# An antibody Fv against a Streptomyces acyl carrier protein-like protein

The starting design is an antibody Fv that sits across helices and loops of an acyl carrier protein-like protein from Streptomyces sp. 769.

Target: MTVEDLKRILLQAAGSDSSADLARDIADISFDELGYDSLARLETVSRIERELGIRLDDATAEAPTPRELVELVNQKLVPSA

Starting design: VH: QVQLVQSGGGLVKPGGSLRLSCAASGFTFGKYLMSWIRQAPGKGLEWVSDINANNGEKEYADFVKGRLTISRDNVKNSMYLHMNSLRVEDTAVYYCARYDGWIEVWGQGTLVTVSA VL: EIVMTQSPGTLSLSPGETATLSCRASQMLRGHNVAWYQQRRGQAPRLLIYGASTRDTDTPDRFRGSGSGTDFILTISRLEPEDFAVYYCQYELFSKSTFGQGTKLEIK

This is the structural model for those sequences.
């Protein structure tokens, strides 16, 4: 999963409650600054669960930036045998 | 023709073991989280277990207490429920299910009867 | 832990009538992950409504879901003979699904 993958999902989850431009590099911009509240973050994480067929957790929903969220998701996708 | 076909149920005595099987077709099995859900006779639905698509991580309801084990074989497009130390209260129809945010695809159900 | 409580336990109505089935959460739900399932006698459950109010593709227009917070409603207008079944609500967030105990809709 990449930050670009996340941008598509962010647009789906609640749209933007702000006019934040998601086309630019958002990896280190906080979700608060992007206008995504706790409900929108929760919906974002739920959409990721559905797309990837995995369970995530509250820690992922509480990630402050797109970079940190993507890192937490990718830790759950660690290849196994 | 998305389909889940179940097998492996039956009658066992308390303390016995069974393996339930769920064969998938018509979709990319390896991309989906899969679930087991049970229904005791005349009772409601009860979630049993989930298994993740990618890393195979597993979740269980508290009542399982290590007696039931979920597994999957993505080469055979199949999911299993390994049942050990069975109790009378485990008597139920067991459904395999494909998770897609909700449960859109259900198997036909397999009856497990645990009786002295 | 979230408990989903359905009411009534049994609802007796005639074809053509409107059924109202209730599902109440034991505490305020985070998000909109509520679904409704229909189970006809001798069959596996079938998804009707997801996201509290969105009908699944094959769900007739007479099925309508609503509600938020702790109180969720399934309304079935102009009951058809095939609608007499058991209905379950479900909540899920991250792990463990929780189902209500069911409402049996039976013909009067």

Numbering is sequential along each chain. All structures and binding effects here come from computation rather than experiment.

Target Arg55 forms salt bridges with heavy-chain Asp50 and light-chain Glu92, and a hydrogen bond with heavy-chain Tyr99. Heavy-chain Leu33, Asn52 and Ala53 line the target loop from Gly53 to Arg55, while heavy-chain Asn54 and Asn55 reach target Leu77 and Lys76. Light-chain Phe94 lies between that loop and a target helix, and light-chain Arg30 pairs with target Asp58.

## CDR-H2 and the edges of the site

Do heavy-chain A53P and light-chain G31F make the binder stickier to the target? No, it is predicted to be far less sticky than the starting design.

Heavy-chain Ala53 shares a backbone hydrogen bond with target Gly53, and light-chain Gly31 grazes target Leu39 and Leu42. The variant cannot be placed reliably. Proline restricts the backbone and lacks an amide hydrogen, while phenylalanine needs much more room than glycine, so either could be responsible.

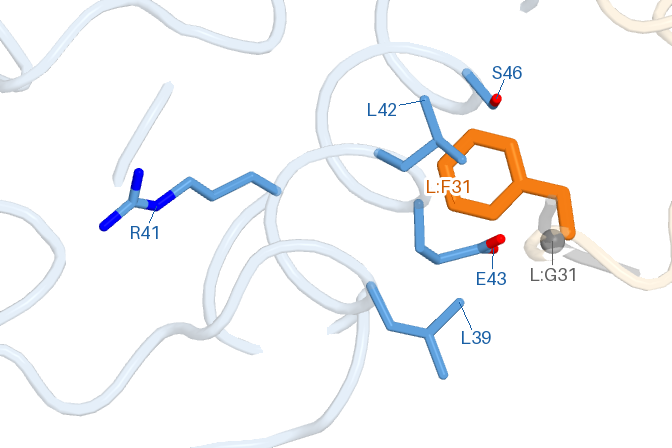
Light-chain G31F is overlaid on the earlier pose, with the old residue gray, the new orange and target residues, including Leu39 and Leu42, blue. The close-ups each come from a single predicted structure, whose polar contacts are dashed; some don't hold up in repeat predictions, and the text doesn't count them.

Do heavy-chain G56L and D100Y sacrifice binding strength? No, predicted strength improves, and this becomes the running best.

Heavy-chain Gly56 has no steady partner, whereas leucine rests against target Val78 and Pro79. Heavy-chain Asp100 only brushes target Arg50, whereas tyrosine lies against it. The added packing may outweigh the loss of the contacts from heavy-chain Asn54 and Asn55 to target Leu77 and Lys76, though this round cannot divide the credit.

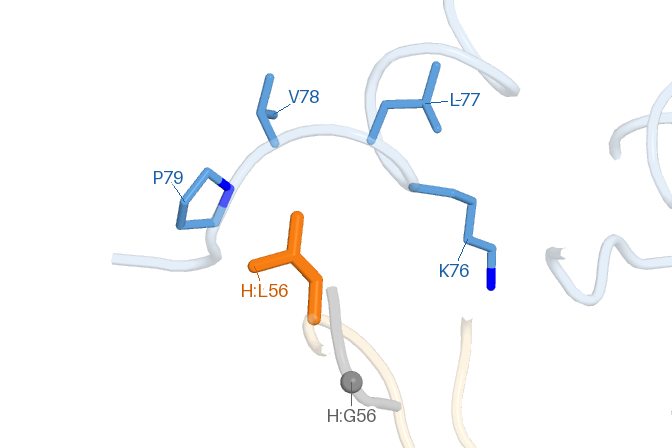
Heavy-chain G56L is shown with target Lys76, Leu77, Val78 and Pro79.

What do heavy-chain Y100S and light-chain K96R do to the interaction with the target? They loosen the modelled interaction, and neither is kept.

The serine still meets target Arg50, and light-chain position 96 has no lasting contact either way. Heavy-chain Leu56 lets go of target Pro79 as heavy-chain Asn54 and Asn55 recover their earlier contacts. This exchange does not clearly explain the decline.

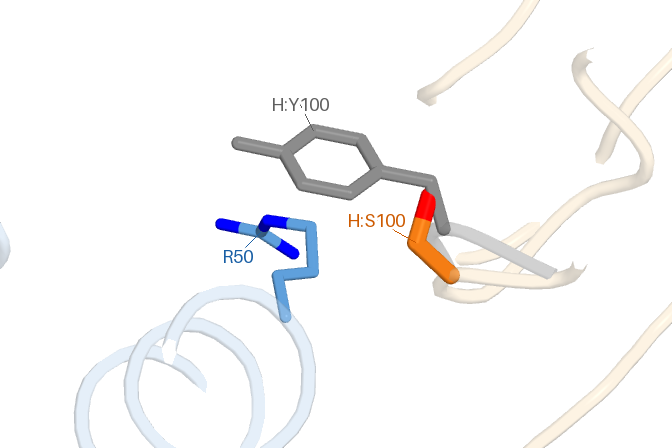
Heavy-chain Y100S is shown beside target Arg50.

Do heavy-chain N54W and light-chain R30W make the binder stickier? No, it is expected to be much less sticky than the running best.

Heavy-chain Asn54 skims target Lys76 and Leu77, while light-chain Arg30 leans on target Leu42 and forms a salt bridge with Asp58. With both tryptophans, no dependable binding arrangement emerges. Lost charge pairing and added bulk are both plausible causes.

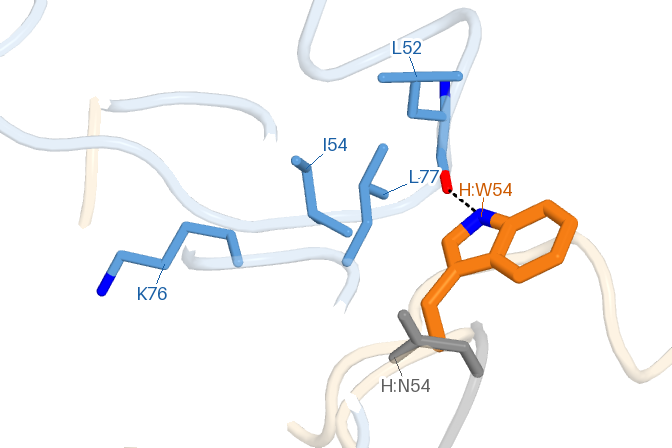
Heavy-chain N54W appears among target Leu52, Ile54, Lys76 and Leu77.

Do heavy-chain Y100S and light-chain S95A sacrifice binding strength? No, computed strength is roughly preserved, and the running best stays as it is.

Heavy-chain position 100 nearly loses target Arg50, while light-chain position 95 goes from brushing target Arg55 to lying against it. That arginine gains heavy-chain Glu59 as a neighbour but loses its packing with heavy-chain Tyr99 and its salt bridge with light-chain Glu92. Heavy-chain Asn55 regains target Lys76, and heavy-chain Leu56 leaves Pro79. Gains and losses appear to balance.

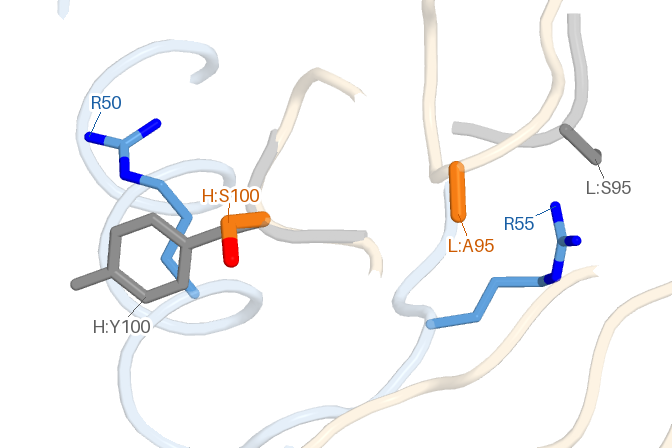
Light-chain S95A and heavy-chain Y100S are shown with target Arg50 and Arg55, the old binder overlaid on the new pose.

## The light chain beside target Leu42

What does light-chain G31Y do to the interaction? It greatly loosens the predicted interaction, so glycine stays.

Light-chain Gly31 sits just within reach of target Leu39 and Leu42, and tyrosine leaves the binder's placement uncertain. Together with the round containing G31F, this suggests that an aromatic ring does not fit, or that the loop needs glycine's flexibility.

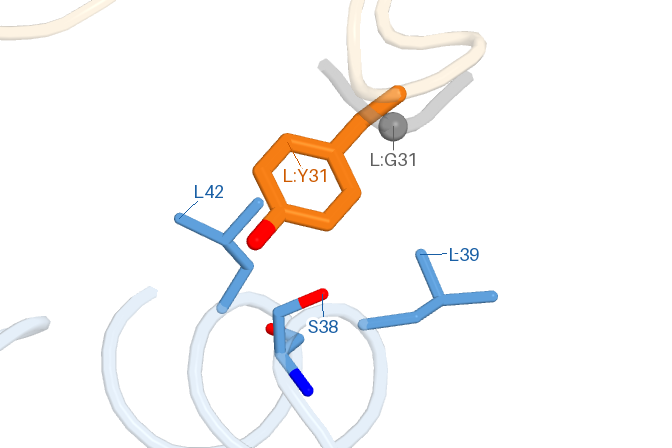
Light-chain G31Y is overlaid on the earlier pose near target Ser38, Leu39 and Leu42.

Do light-chain R30W and F94Y make the binder stickier? No, it is modelled as far less sticky, and both mutations are dropped.

Light-chain Phe94 nestles among target Leu42, Val45, Glu49, Leu56, Asp57, Asp58 and Ala61, with its backbone hydrogen-bonded to target Arg55. The variant yields no trustworthy complex. A hydroxyl may be awkward in this partly hydrophobic pocket, but R30W also removes the charge facing target Asp58, so tyrosine alone cannot be blamed.

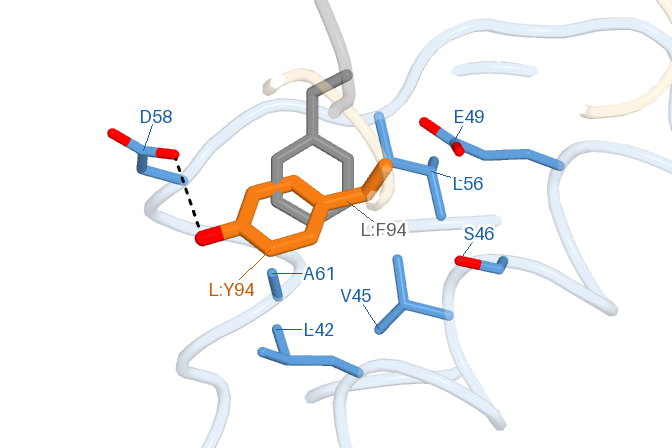
Light-chain F94Y is shown with target residues including Leu42, Val45, Glu49 and Leu56.

## Around the target loop from Gly53 to Asp58

Does heavy-chain D50K sacrifice binding strength? Yes, predicted strength falls far below that of the running best.

Heavy-chain Asp50 forms a salt bridge with target Arg55, and with lysine the binder finds no convincing position. Reversing the charge probably turns attraction into repulsion.

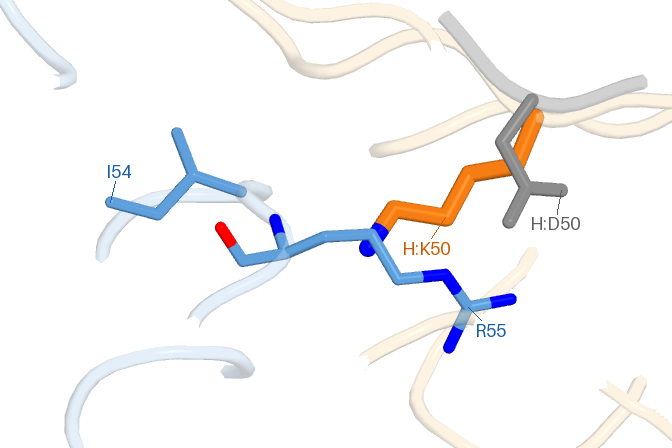
Heavy-chain D50K is overlaid on the earlier pose beside target Ile54 and Arg55.

What does heavy-chain L33S do to the interaction? It loosens the computed interaction severely, so leucine stays.

Heavy-chain Leu33 covers target Gly53, Ile54 and Arg55, whereas the variant's contacts cannot be assigned with confidence. Short, polar serine probably cannot supply the nonpolar surface on which this loop rests.

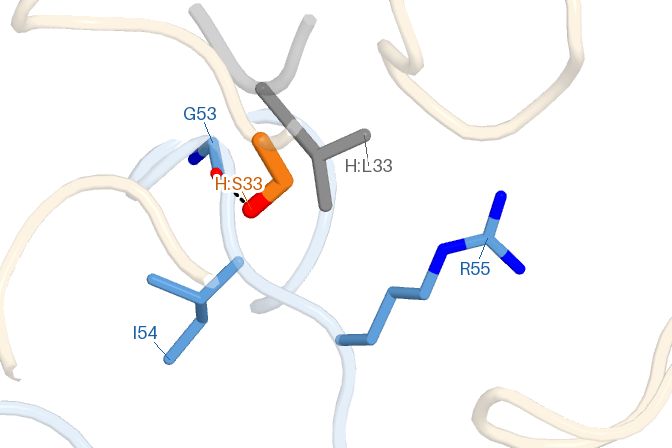
Heavy-chain L33S is shown with target Gly53, Ile54 and Arg55.

Does light-chain F94P make the binder stickier? No, it is predicted to be much less sticky than the running best.

Proline removes the ring that spans target Leu42, Val45 and Leu56, and no reliable complex results. Its rigidity may also disturb the backbone hydrogen bond to target Arg55.

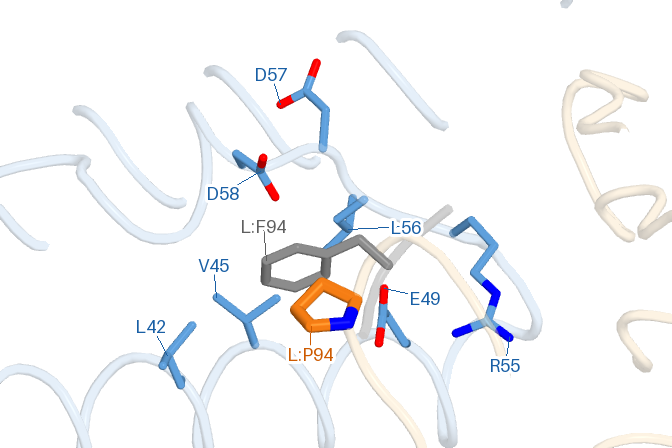
Light-chain F94P appears with target residues including Leu42, Val45, Arg55 and Leu56.

Does heavy-chain N52L sacrifice binding strength? Yes, the expected loss is large, and asparagine is retained.

Heavy-chain Asn52 touches target Ile54 and hydrogen-bonds to the backbone of target Arg55. Leucine is similar in size but cannot make that bond, which may explain why the variant has no well-defined placement.

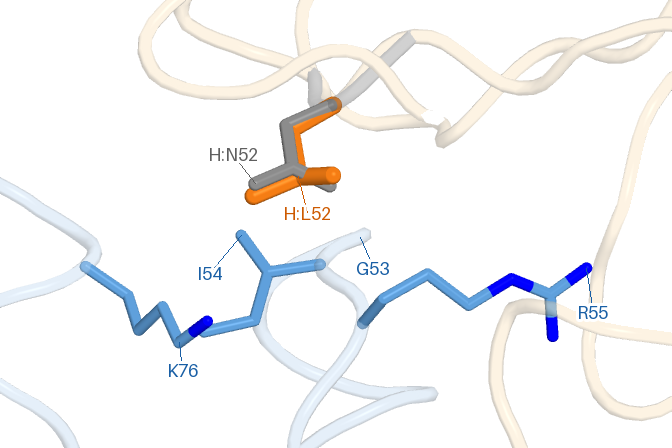
Heavy-chain N52L is overlaid on the earlier pose with target Gly53, Ile54, Arg55 and Lys76.

## The CDR3 loops and the surroundings of target Arg55

What do heavy-chain Y100I and light-chain L93Y do to the interaction? They loosen the modelled interaction sharply, and neither is carried forward.

Light-chain position 93 trades contact with target Leu42 for packing and a hydrogen bond at target Asp58. Heavy-chain Ile100 scarcely reaches target Arg50, heavy-chain Trp102 loses its own contact there, and heavy-chain Leu56 leaves target Pro79. The new bond apparently cannot repay the lost packing.

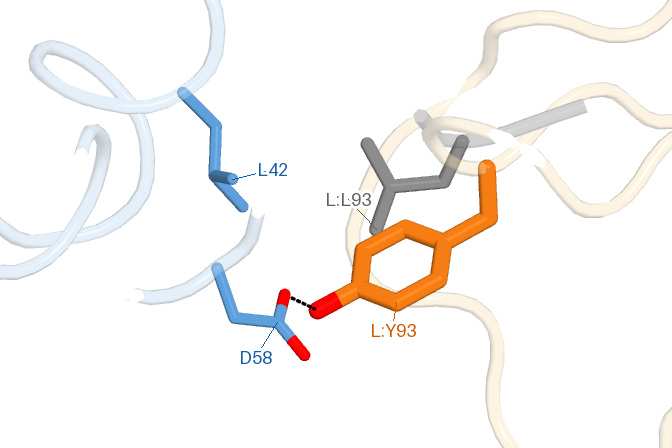
Light-chain L93Y is shown with target Leu42 and Asp58.

Do heavy-chain Y99W and light-chain F94W make the binder stickier? Yes, it is predicted to be stickier, and both join the running best.

Heavy-chain Trp99 gives up tyrosine's hydrogen bond to target Arg55 but spreads across target Glu49, Arg50 and Arg55. Light-chain Trp94 keeps phenylalanine's contacts and adds a hydrogen bond to target Asp58. Heavy-chain Asn55 regains target Lys76, while heavy-chain Leu56 loses Pro79. Broader rings plausibly fit these surfaces better, though neither mutation is tested alone.

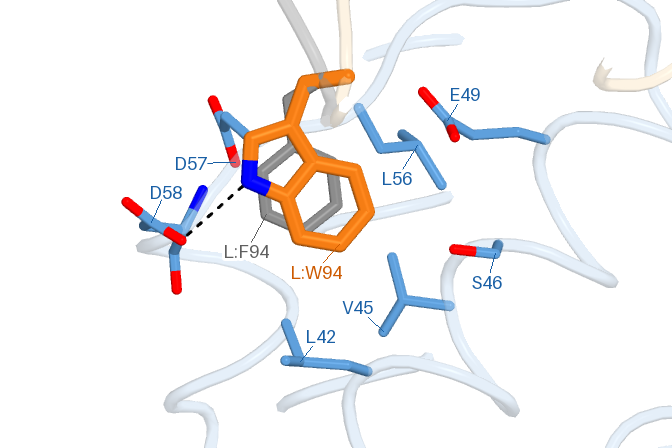
Light-chain F94W appears with target residues including Leu42, Val45, Leu56 and Asp58.

Do heavy-chain E57V and light-chain W94H sacrifice binding strength? Yes, computed strength drops, leaving the running best unchanged.

Heavy-chain position 57 goes from no steady contact to grazing target Ser80. Light-chain His94 keeps the hydrogen bonds to target Arg55 and Asp58 but loses tryptophan's broad packing, and heavy-chain Trp99 slips off target Arg50. This suggests that hydrogen bonds cannot substitute for filling the pocket.

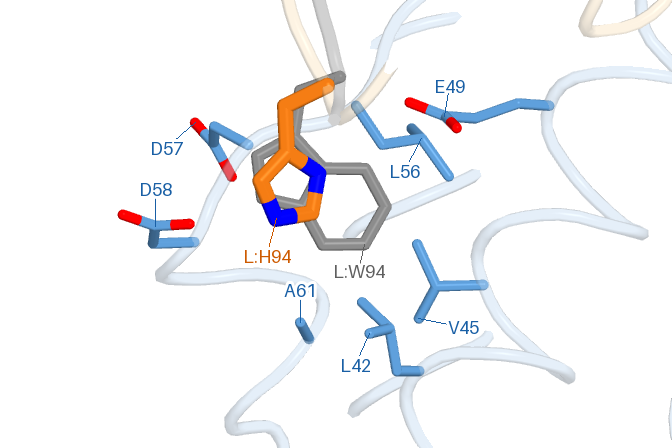
Light-chain W94H is shown with target residues including Leu42, Val45, Asp58 and Ala61.

What does heavy-chain D50E do to the interaction? It tightens the predicted interaction and is kept.

Glutamate preserves the salt bridge to target Arg55 and also lies against that residue. Its extra methylene group probably allows a closer fit with the same negative charge.

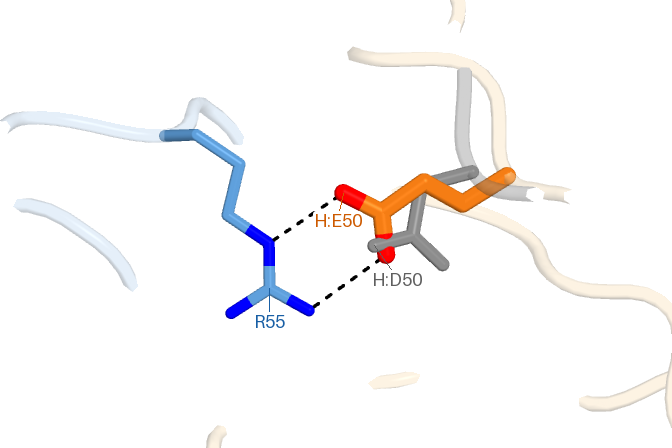
Heavy-chain D50E is shown beside target Arg55.

## The whole interface

The overall best carries heavy-chain D50E, G56L, Y99W and D100Y with light-chain F94W. It is predicted to bind far better than the starting design, with a confidently modelled interface.

Final design: VH: QVQLVQSGGGLVKPGGSLRLSCAASGFTFGKYLMSWIRQAPGKGLEWVSEINANNLEKEYADFVKGRLTISRDNVKNSMYLHMNSLRVEDTAVYYCARWYGWIEVWGQGTLVTVSA VL: EIVMTQSPGTLSLSPGETATLSCRASQMLRGHNVAWYQQRRGQAPRLLIYGASTRDTDTPDRFRGSGSGTDFILTISRLEPEDFAVYYCQYELWSKSTFGQGTKLEIK

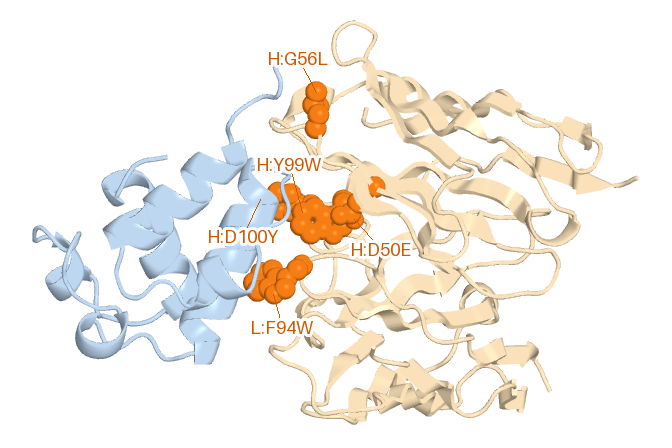
The whole final complex shows the target in pale blue, the binder in pale orange and the changed side chains as orange spheres.

The predictions favor surrounding target Arg55 with negative charge, from heavy-chain Glu50 and light-chain Glu92. They favor holding its loop with nonpolar heavy-chain Leu33 and with hydrogen bonds from heavy-chain Asn52 and the backbone of Ala53.

They also favor large aromatics: light-chain Trp94 between target Leu42 and Asp58, and heavy-chain Trp99, Tyr100 and Trp102 around target Arg50. The gains here come from paired mutations, so individual shares remain uncertain. Heavy-chain Tyr100 is replaceable in one pairing, and heavy-chain Leu56 is not among the final contacts.

The clearest things to avoid are a positive charge at heavy-chain position 50, a small polar residue at 33 and a nonpolar one at 52, along with an aromatic at light-chain position 31 or proline at 94. Paired mutations also argue, less directly, for keeping light-chain Arg30 opposite target Asp58.